# Antibody swaps against a Rhodosalinus halophilus acetolactate synthase

The target was acetolactate synthase from Rhodosalinus halophilus, or possibly one domain of it. The site took in part of a helix, several strands, a loop and the C-terminal end of the chain.

Target sequence: MPLVVANIPALRAPVLHALRGAALGLVAGLPLGASEPAAPSGQPLEFVEVIAEELPEGPLLRYRYVAPEAGTLTFEAREADFAHLCQAHALPHARAAGQEPARIVVSLAEAPVAFAVYDPDVAQFFEAYRIEDGRCIWEPF

Starting antibody Fv: VH: EVQLQQSGAELVRAGSSVKMSCKASGYTSTSSVNNWVKQRPGQGLEWIGYIIIKDGDTKYNEKFKGKTTLTVDKSSSTAYMQLRSLTSEDSAVYFCARRPYDKYGKYLLYWGQGTTLTVSS VL: DIQMTQTTSSLSASLGDRVTISCRASQDIEFFLNWYQQKPDGTVKLLIYYASSLQSGVPSRFSGSGSGTDYSLTISNLEQEDIATYFCQQDYLSPLTFGGGTKLEIK

The predicted pose of the binder on its target:
């Protein structure tokens, strides 16, 4: 199959490219604090990449994780994990890179999936957070 | 199966207020997000806002902030929408709709049957 | 706010036809695009979420496609029960916004 490049010309309207150019997240030597962030549920997690977008209201950062067991959790447990990932991992990680996002989107995929690619066999879950005074404020819509 | 039951049709005078309800049957999640959507005849759908059943937190479309108040009765798990200072522009069908909690995106999976509001002069 | 445009407000087709309904966003919405069916009696149901994911219980003759700003709903082998108005809706950014709808009629 051809390697589809996410830099399609028709998608050039105000979408800014990821720090890593939409390639699979290869983050050499970046985890300060050593271990991957833990979620309150105890589910296995792997941080994959961050995709940055510039929006009229400010930067949006998409923090992408692989979480093979996400679909087995209750809504409440998954919601708590999302909030924790935003507050305890994504926002500190962004600030350590010198970024001040207006919003963070956290995504959990049950298997690796490239950004902007739909795979009907892979469940994905998304939650968005507005950043206000250093706090992740859940935006269910 | 989750069902959203909305209160019956309303005929009210201009300048008054109305309060309509939306109750889920077979649905117990306290983290449910109840959305409201307006549809005028021959017009598209407009999102009004949401209320979180668990804690009563709300978000409004700016267009509707001065018009609407969303509340919840936690003991009956019923969401309410009050419209005030009614005009003919408020005559519409109003839907409640709720988001799933284990699917992609933030789409509206469960829809009530709609409440028809007619505002008379 | 993100504007959602369905330029075709009504569409007539014959039973068995393949029809395509278009939806355009005023900015890139990254597949955060849903399709709803509203029957003549006013009832609304979800057909497609995340641009192309088919909701459980929806016939396989419905499909969604698109990316970026341009999305489509396709109905293959049109049936009588498909008489309805179809709305697209983005859930990329608040406020949620809907297209104006495309009313589908059978000749």
């Amino acid at each position: 199959m051809p390697l589809v490049v996410a830099n399609i010309p028709a998608l050039r309207a105000p979408v800014l490219h990821a720090l890593r150019g939409a390639a699979l997240g290869l983050v050499a030597g970046l985890p300060l604090g050593a271990s991957e962030p833990a979620a309150p549920s105890g589910q296995p997690l792997e941080f994959v990449e961050v995709i940055a977008e510039e929006l009229p209201e400010g930067p949006l950062l998409r923090y992408r994780y692989v979480a093979p067991e996400a679909g087995t959790l209750t809504f409440e447990a998954r919601e708590a994990d999302f909030a924790h990932l935003c507050q305890a991992h994504a926002l500190p990680h962004a600030r350590a890179a010198g970024q001040e996002p207006a919003r963070i989107v956290v995504s959990l995929a049950e298997a690796p999936v490239a950004f902007a690619v739909y795979d009907p066999d892979v469940a994905q879950f998304f939650e968005a957070y507005r950043i206000e005074d250093g706090r992740c404020i859940w935006e269910p819509f | 199966e989750v069902q959203l039951q909305q209160s019956g049709a309303e005929l009210v005078r201009a300048g008054s207020s109305v309060k309509m309800s939306c109750k889920a049957s077979g649905y117990t999640s306290t983290s449910s997000v109840n959305n409201w959507v307006k549809q005028r005849p021959g017009q598209g759908l407009e999102w009004i806002g949401y209320i979180i059943i668990k804690d009563g937190d709300t978000k409004y479309n700016e267009k509707f902030k001065g018009k609407t108040t969303l509340t919840v009765d936690k003991s009956s798990s019923t969401a309410y929408m009050q419209l005030r200072s009614l005009t003919s522009e408020d005559s519409a069908v109003y839907f409640c709709a709720r988001r799933p909690y284990d699917k992609y995106g933030k789409y509206l999976l469960y829809w009530g049957q709609g409440t028809t509001l007619t505002v008379s002069s | 706010d993100i504007q959602m445009t369905q330029t075709t407000s009504s569409l007539s087709a014959s039973l068995g036809d393949r029809v395509t309904i278009s939806c355009r966003a005023s900015q890139d919405i990254e597949f955060f695009l849903n399709w709803y069916q509203q029957k003549p009696d006013g009832t609304v149901k979800l057909l497609i979420y995340y641009a192309s994911s088919l909701q459980s219980g929806v016939p396989s003759r419905f499909s969604g496609s698109g990316s970026g700003t341009d999305y489509s709903l396709t109905i293959s082998n049109l049936e009588q029960e498909d008489i309805a108005t179809y709305f697209c809706q983005q859930d990329y950014l608040s406020p949620l916004t809907f297209g104006g709808g495309t009313k589908l009629e059978i000749k």

Residues are numbered sequentially along each chain, and antibody residues are marked heavy or light. Every structure and effect reported here was computed by prediction, not measured. Each variant was built on and compared with the parent, the best design up to that point.

## The heavy CDR3 loop and its light-chain neighbours

Variant 1, heavy D102F, was expected to be a weaker binder than the starting design. It replaced a small acidic side chain in CDR3 with a hydrophobic ring. Neither design could be placed reliably on the target, so contacts offered no explanation.

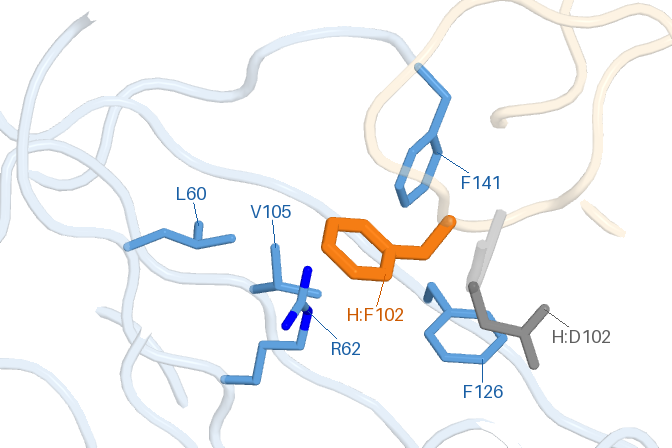
Heavy D102F, with the old binder laid onto the new pose, showing the old side chain in gray, the new one in orange and target residues including Arg62, Phe126 and Phe141 in blue. The close-ups each come from a single predicted structure, whose polar contacts are dashed; only those that persist from model to model count as bonds in the text.

In variant 2, heavy Y101P was predicted to be damaging. Proline removes the aromatic ring and restricts the backbone, but with the binding geometry uncertain, neither effect could be blamed.

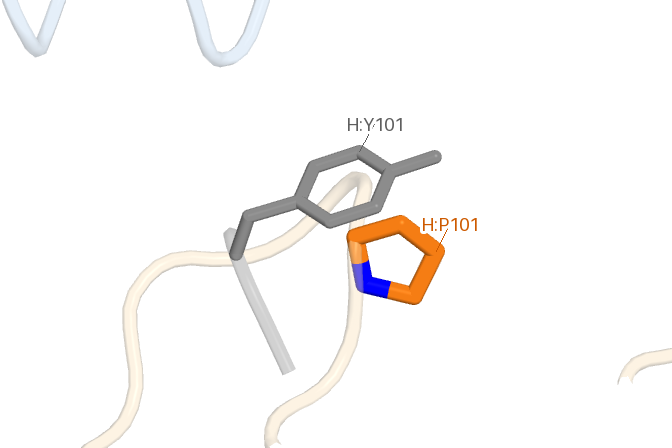
Heavy Y101P, with the old binder laid onto the new pose and no target residue near enough to draw.

Heavy Y104F + light Y92F, variant 3, was expected to bind more weakly. Each swap took a hydroxyl from a CDR3 tyrosine and kept the ring. The antibody still had no dependable position.

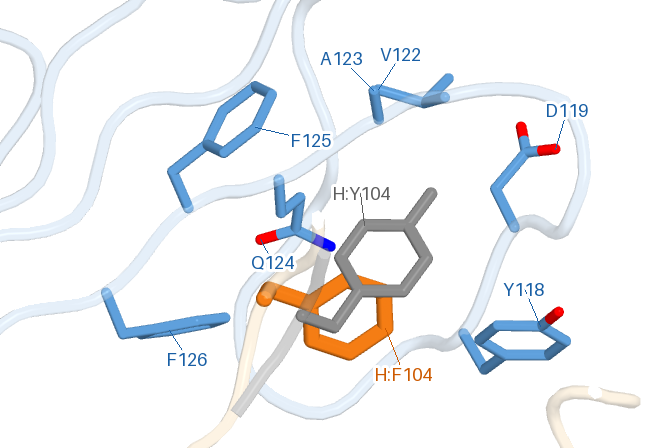
Heavy Y104F near target Tyr118, Gln124, Phe125 and Phe126.

Variant 4 combined heavy G105R + light D28K and was predicted to be damaging. The swaps made heavy CDR3 and light CDR1 more positive and removed a flexible glycine, without producing a clear interface.

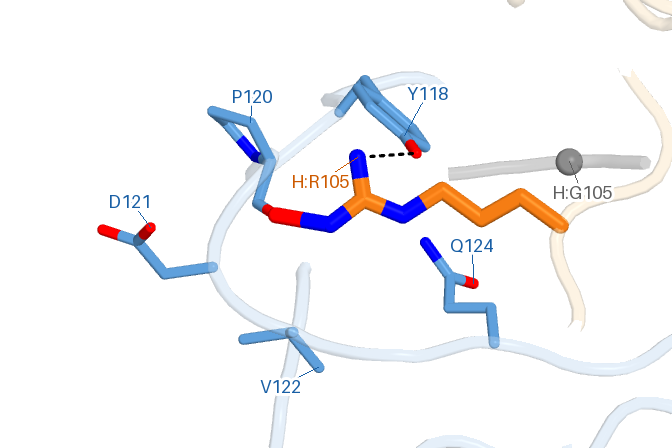
Heavy G105R near target Tyr118, Pro120 and Asp121, with the old binder laid onto the new pose.

With heavy Y101W, variant 5 was expected to be a weaker binder. The larger ring left the placement unresolved, and the starting design remained the parent.

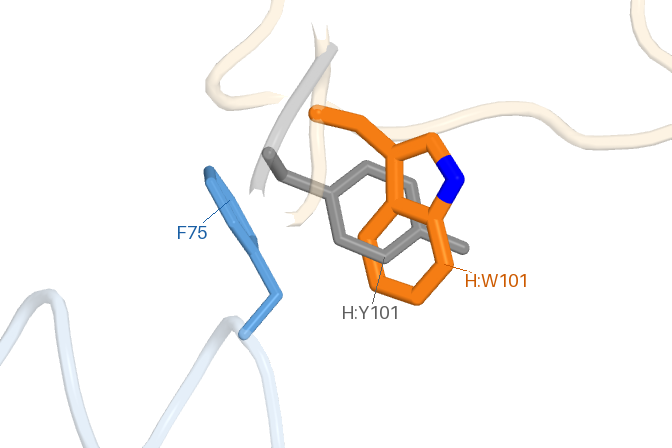
Heavy Y101W beside target Phe75.

Heavy Y101V, variant 6, was predicted to be advantageous and became the parent. The antibody now took a defined position, although heavy Val101 only grazed target Phe75. Since tyrosine, tryptophan and proline had not achieved this, a small, beta-branched side chain may have favored a loop shape that let other residues reach the target.

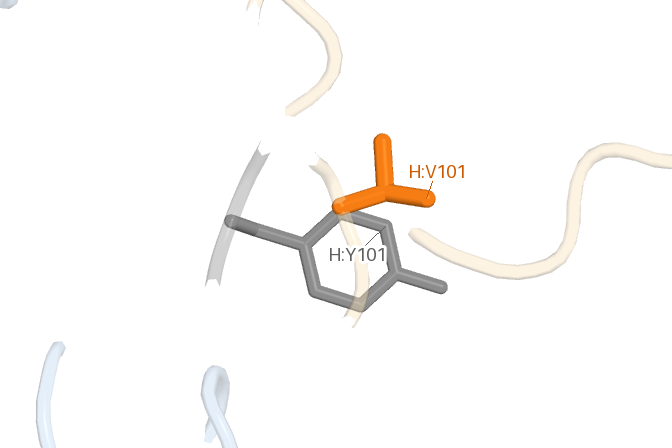
Heavy Y101V, with the old binder laid onto the new pose and no target residue within drawing range.

## Around the target's C-terminal tail

Variant 7 carried heavy Y50F and was expected to be a much weaker binder. In the parent, heavy Tyr50 of CDR2 lay against target Pro140 and Phe141. Removing just its hydroxyl left no reliable placement. No hydrogen bond to the target had been seen for that group, so the contacts did not explain the size of the loss.

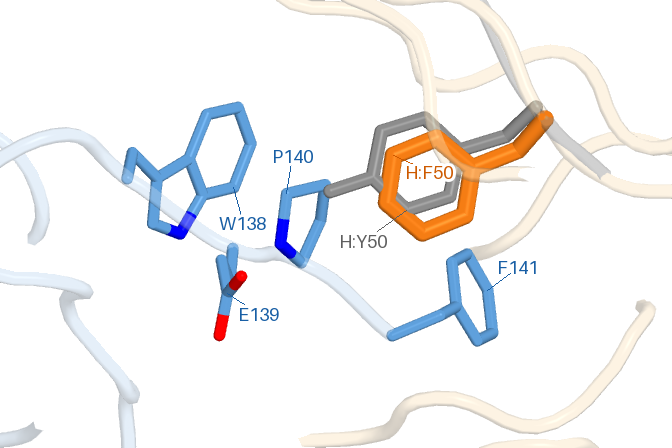
Heavy Y50F beside target Trp138, Pro140 and Phe141, with the variant laid onto the parent's pose.

Heavy D102E + light Y92Q, variant 8, was predicted to be very damaging. Heavy Asp102 had made no consistent target contact, and light Tyr92 had only brushed target Arg62. Lengthening the acid and exchanging the ring for an amide nevertheless left the complex ill-defined, which such sparse contacts could not account for.

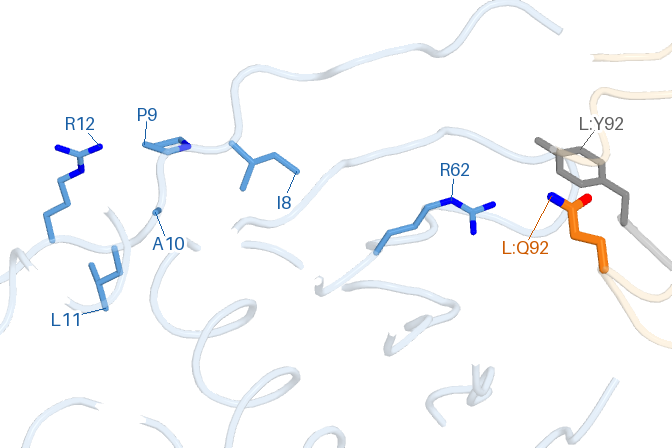
Light Y92Q with target Arg62 and the stretch from Ile8 to Arg12.

In variant 9, heavy V33I was predicted to be severely damaging. Heavy Val33 of CDR1 had nestled against target Trp138, Pro140 and Phe141, whereas the variant had no trustworthy pose. Isoleucine adds only one carbon, suggesting that there was little spare room here.

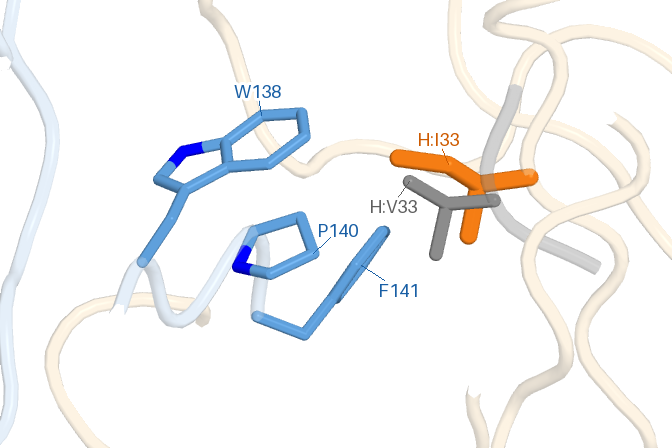
Heavy V33I with target Trp138, Pro140 and Phe141.

Variant 10, heavy Y104G + heavy K106L, was predicted to be tolerated, with no clear change, and was not carried forward. Heavy Tyr104 had rested on target Phe75, Arg78, Phe82, Phe125 and Glu127, while glycine only skimmed target Phe125, Phe126 and Glu127. Heavy Leu106 kept the lysine's packing against target Pro140 and Phe141.

The antibody also shifted. Heavy Lys59 reached target Glu139 and Phe141, and the heavy Asp102 backbone hydrogen-bonded to target Arg78. In exchange, heavy Val33 and Asn35 left target Phe141, and heavy Arg99 lost its hydrogen bond to the target Pro140 backbone. The gains and losses apparently balanced.

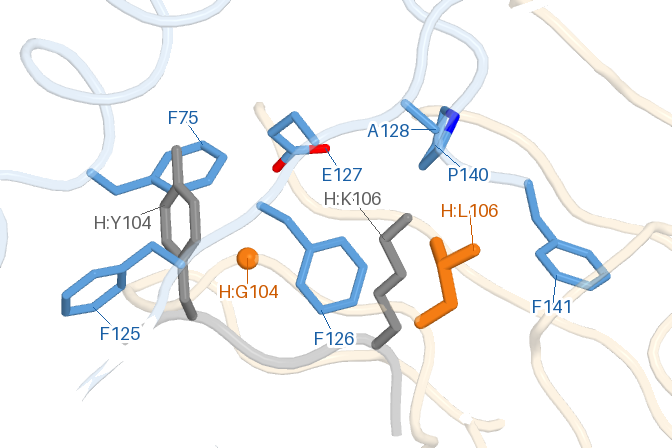
Heavy Y104G + heavy K106L with target Phe75, Phe125, Phe126, Glu127, Pro140 and Phe141.

Heavy K106E + light Y49M, variant 11, was expected to be a weaker binder. Heavy Lys106 had lain against target Pro140 and Phe141, while light Tyr49, in the framework, had no persistent target contact. The variant could not be positioned with confidence. An acid may have been unwelcome near target Glu127 and Glu139, but the framework swap could also have contributed.

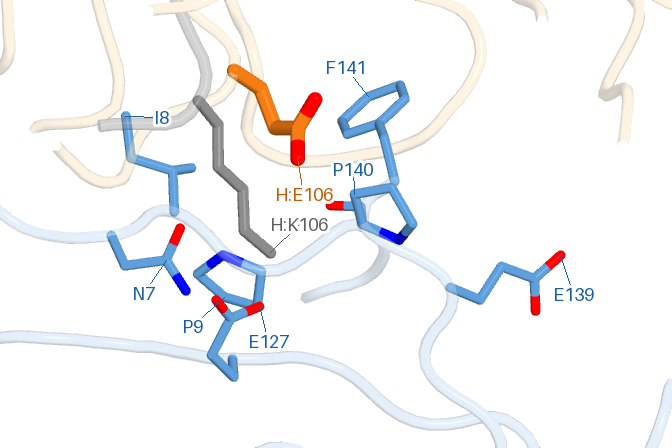
Heavy K106E with target residues including Glu127, Glu139, Pro140 and Phe141.

Variant 12, heavy Y50M, was predicted to be highly damaging. A flexible chain replaced the ring that had met target Pro140 and Phe141, and the pose became uncertain. With phenylalanine also faring badly, this position appeared to favor the whole tyrosine side chain.

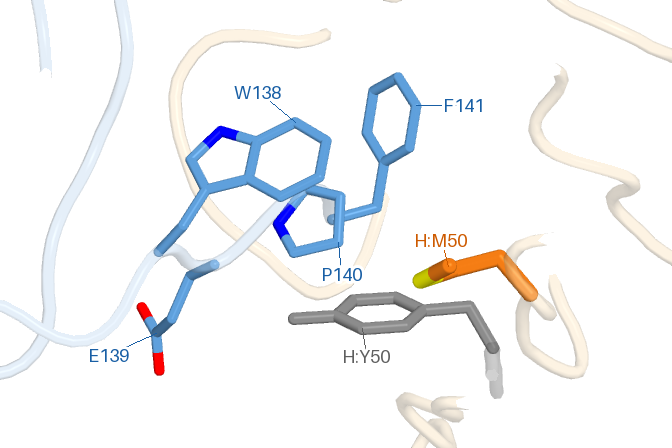
Heavy Y50M beside target Trp138, Glu139, Pro140 and Phe141.

## Light CDR1 and the two CDR3 loops

With heavy Y104G + light E30Y, variant 13 was expected to be a much stronger binder and became the parent. Light Glu30 had scarcely reached target Ala116, whereas tyrosine packed against both Phe115 and Ala116 in that target loop. Heavy Gly104 gave up the tyrosine's broad packing for glancing contacts with target Phe75, Arg78, Phe126 and Glu127. Meanwhile, heavy Lys106 and light Phe31 settled onto target Phe126, and heavy Lys59 onto target Glu139.

An aromatic ring plausibly suited the hydrophobic target loop better than a carboxylate, and glycine may have cleared room around target Phe126. Neither swap was tested alone, so the credit belonged to the pair.

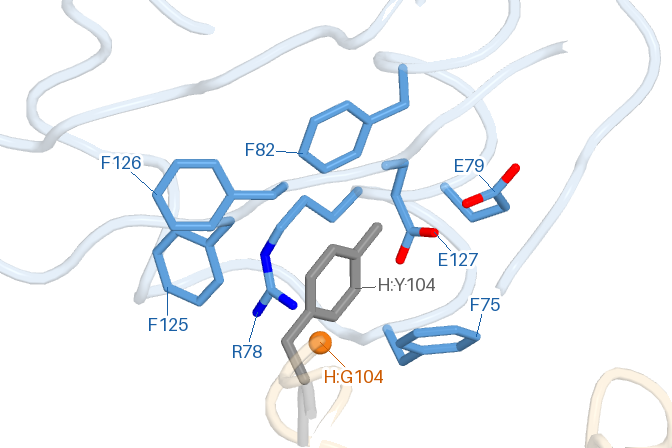
Heavy Y104G with target Phe75, Arg78, Phe82, Phe125, Phe126 and Glu127.

Variant 14, heavy K106L + light Y92Q, was predicted to be very damaging. Heavy Lys106 had lain against target Phe126, but leucine contacted target Phe141 instead. Light Gln92 still leaned on target Arg62, without the hydrogen bonds that tyrosine had made to target Glu53 and Arg62.

Heavy Val33, Asn35 and Arg99 all lost their packing against target Phe141. Heavy Lys59 gained contact with that residue, light Tyr50 hydrogen-bonded to target Gln124, and light Ser52 met target Tyr118, but these additions seemingly could not compensate.

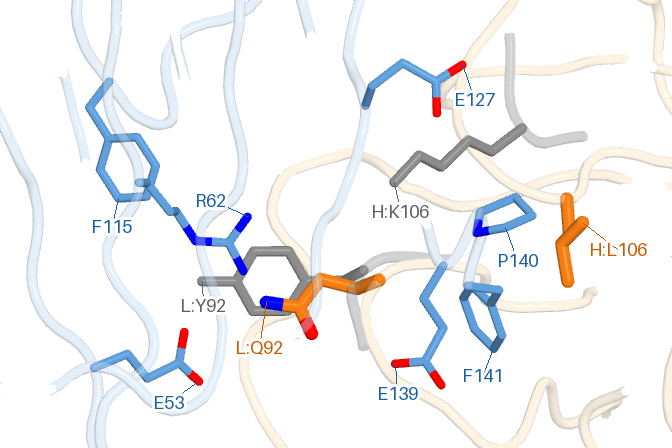
Heavy K106L + light Y92Q with target Glu53, Arg62, Pro140 and Phe141.

Heavy G104Y + light F31L, variant 15, was expected to bind more weakly. Where glycine had made only faint contacts, the restored tyrosine covered target Arg78, Phe82, Phe125 and Phe126. Light Leu31 retained target Ala116, Val117 and Tyr118 but, unlike phenylalanine, missed target Phe126, which heavy Lys106 also released. At target Tyr118, light Ser52 gained packing, while light Tyr50 lost its packing and light Ser53 its hydrogen bond. The shorter leucine, crowding by the tyrosine, or both may have loosened the light chain's fit.

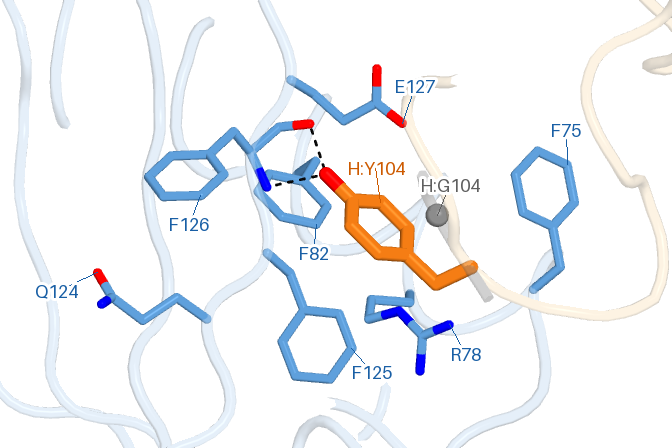
Heavy G104Y with target Arg78, Phe82, Phe125 and Phe126.

## The light CDR3 edge

In variant 16, light L93M + light S94T was predicted to be severely damaging. Methionine touched target Leu55 as leucine had. Threonine packed against target Phe141 but lacked the serine's hydrogen bond to that residue's backbone.

The antibody moved, and heavy Lys106 gained a salt bridge with target Glu127. However, heavy Val33 parted from target Trp138, heavy Asn35 from target Phe141, and heavy Lys59 from target Glu139. A poorer fit around the tail was a likely cause, though it could not be assigned to either swap.

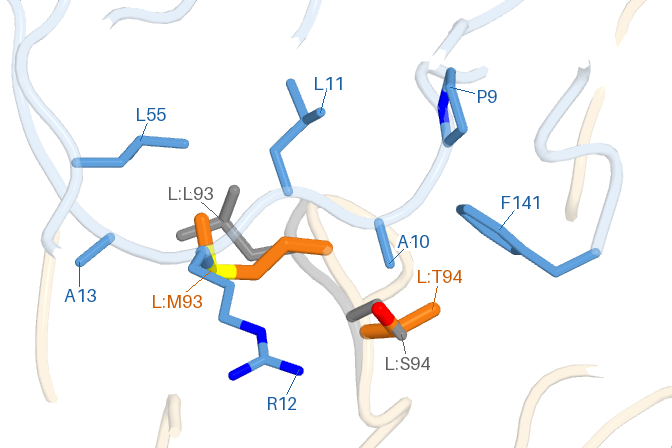
Light L93M + light S94T with target Leu55, Phe141 and Pro9 to Ala13, the old binder laid onto the new pose.

Variant 17, heavy D102E + light Y92Q, was expected to be a stronger binder and became the parent. Heavy Asp102 had brushed target Phe75 and Arg78, and glutamate brushed only the former. Light Gln92 kept a hydrogen bond to target Arg62 but gave up the tyrosine's packing there and its bond to target Glu53.

Light Tyr30 now hydrogen-bonded to target Glu53, and heavy Val101 packed against target Phe75, while light Ser94 lost its bond to the target Phe141 backbone. The same pair had been predicted to be very damaging in variant 8, before heavy Gly104 and light Tyr30 were present. One possible reason for the reversal was that light Tyr30 could take over target Glu53, a poor partner for the earlier glutamate.

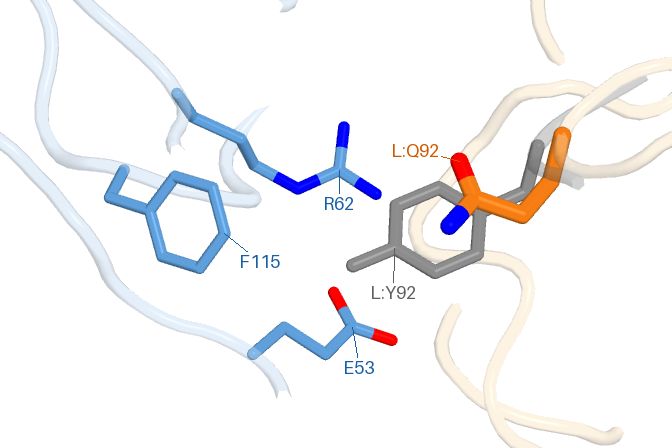
Light Y92Q with target Glu53, Arg62 and Phe115.

## The whole interface

Variant 17 was the best design overall, with a confidently modelled interface, and was expected to be a much stronger binder than the start. It carried heavy Y101V + D102E + Y104G and light E30Y + Y92Q.

Final sequence: VH: EVQLQQSGAELVRAGSSVKMSCKASGYTSTSSVNNWVKQRPGQGLEWIGYIIIKDGDTKYNEKFKGKTTLTVDKSSSTAYMQLRSLTSEDSAVYFCARRPVEKGGKYLLYWGQGTTLTVSS VL: DIQMTQTTSSLSASLGDRVTISCRASQDIYFFLNWYQQKPDGTVKLLIYYASSLQSGVPSRFSGSGSGTDYSLTISNLEQEDIATYFCQQDQLSPLTFGGGTKLEIK

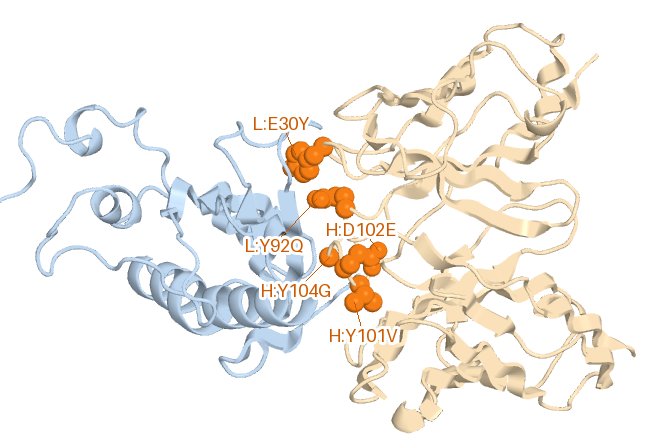
The final complex, with the target in pale blue, the binder in pale orange and the side chains that differ from the start as orange spheres.

The predictions favored a snug enclosure for the target's Trp138, Pro140 and Phe141. Heavy Val33, Asn35, Tyr50, Ile52, Lys106 and Leu108 lined it, together with light Leu96. Positive side chains met the neighbouring acids, with salt bridges from heavy Lys59 to target Glu139 and from heavy Arg99 to target Glu127.

On the target's Phe115 to Tyr118 loop and nearby Phe126, the favored design used aromatic rings: light Tyr30, Phe31, Phe32 and Tyr50. Hydrogen bonds linked light Tyr30, Ser53 and Gln92 to target Glu53, Tyr118 and Arg62, respectively. At the target helix, heavy Ser29 bonded to target Glu76 and compact heavy Val101 met target Phe75. Heavy Gly104 was favored together with light Tyr30, and heavy Glu102 with light Gln92 only once that pair was in place.

The predictions argued against enlarging heavy Val33, replacing heavy Tyr50, or putting proline or a large ring at heavy position 101. On the less direct evidence of paired swaps, they also favored keeping heavy Lys106 and light Phe31, Leu93 and Ser94, and avoiding changes that loosened the fit around both target Phe126 and the tail.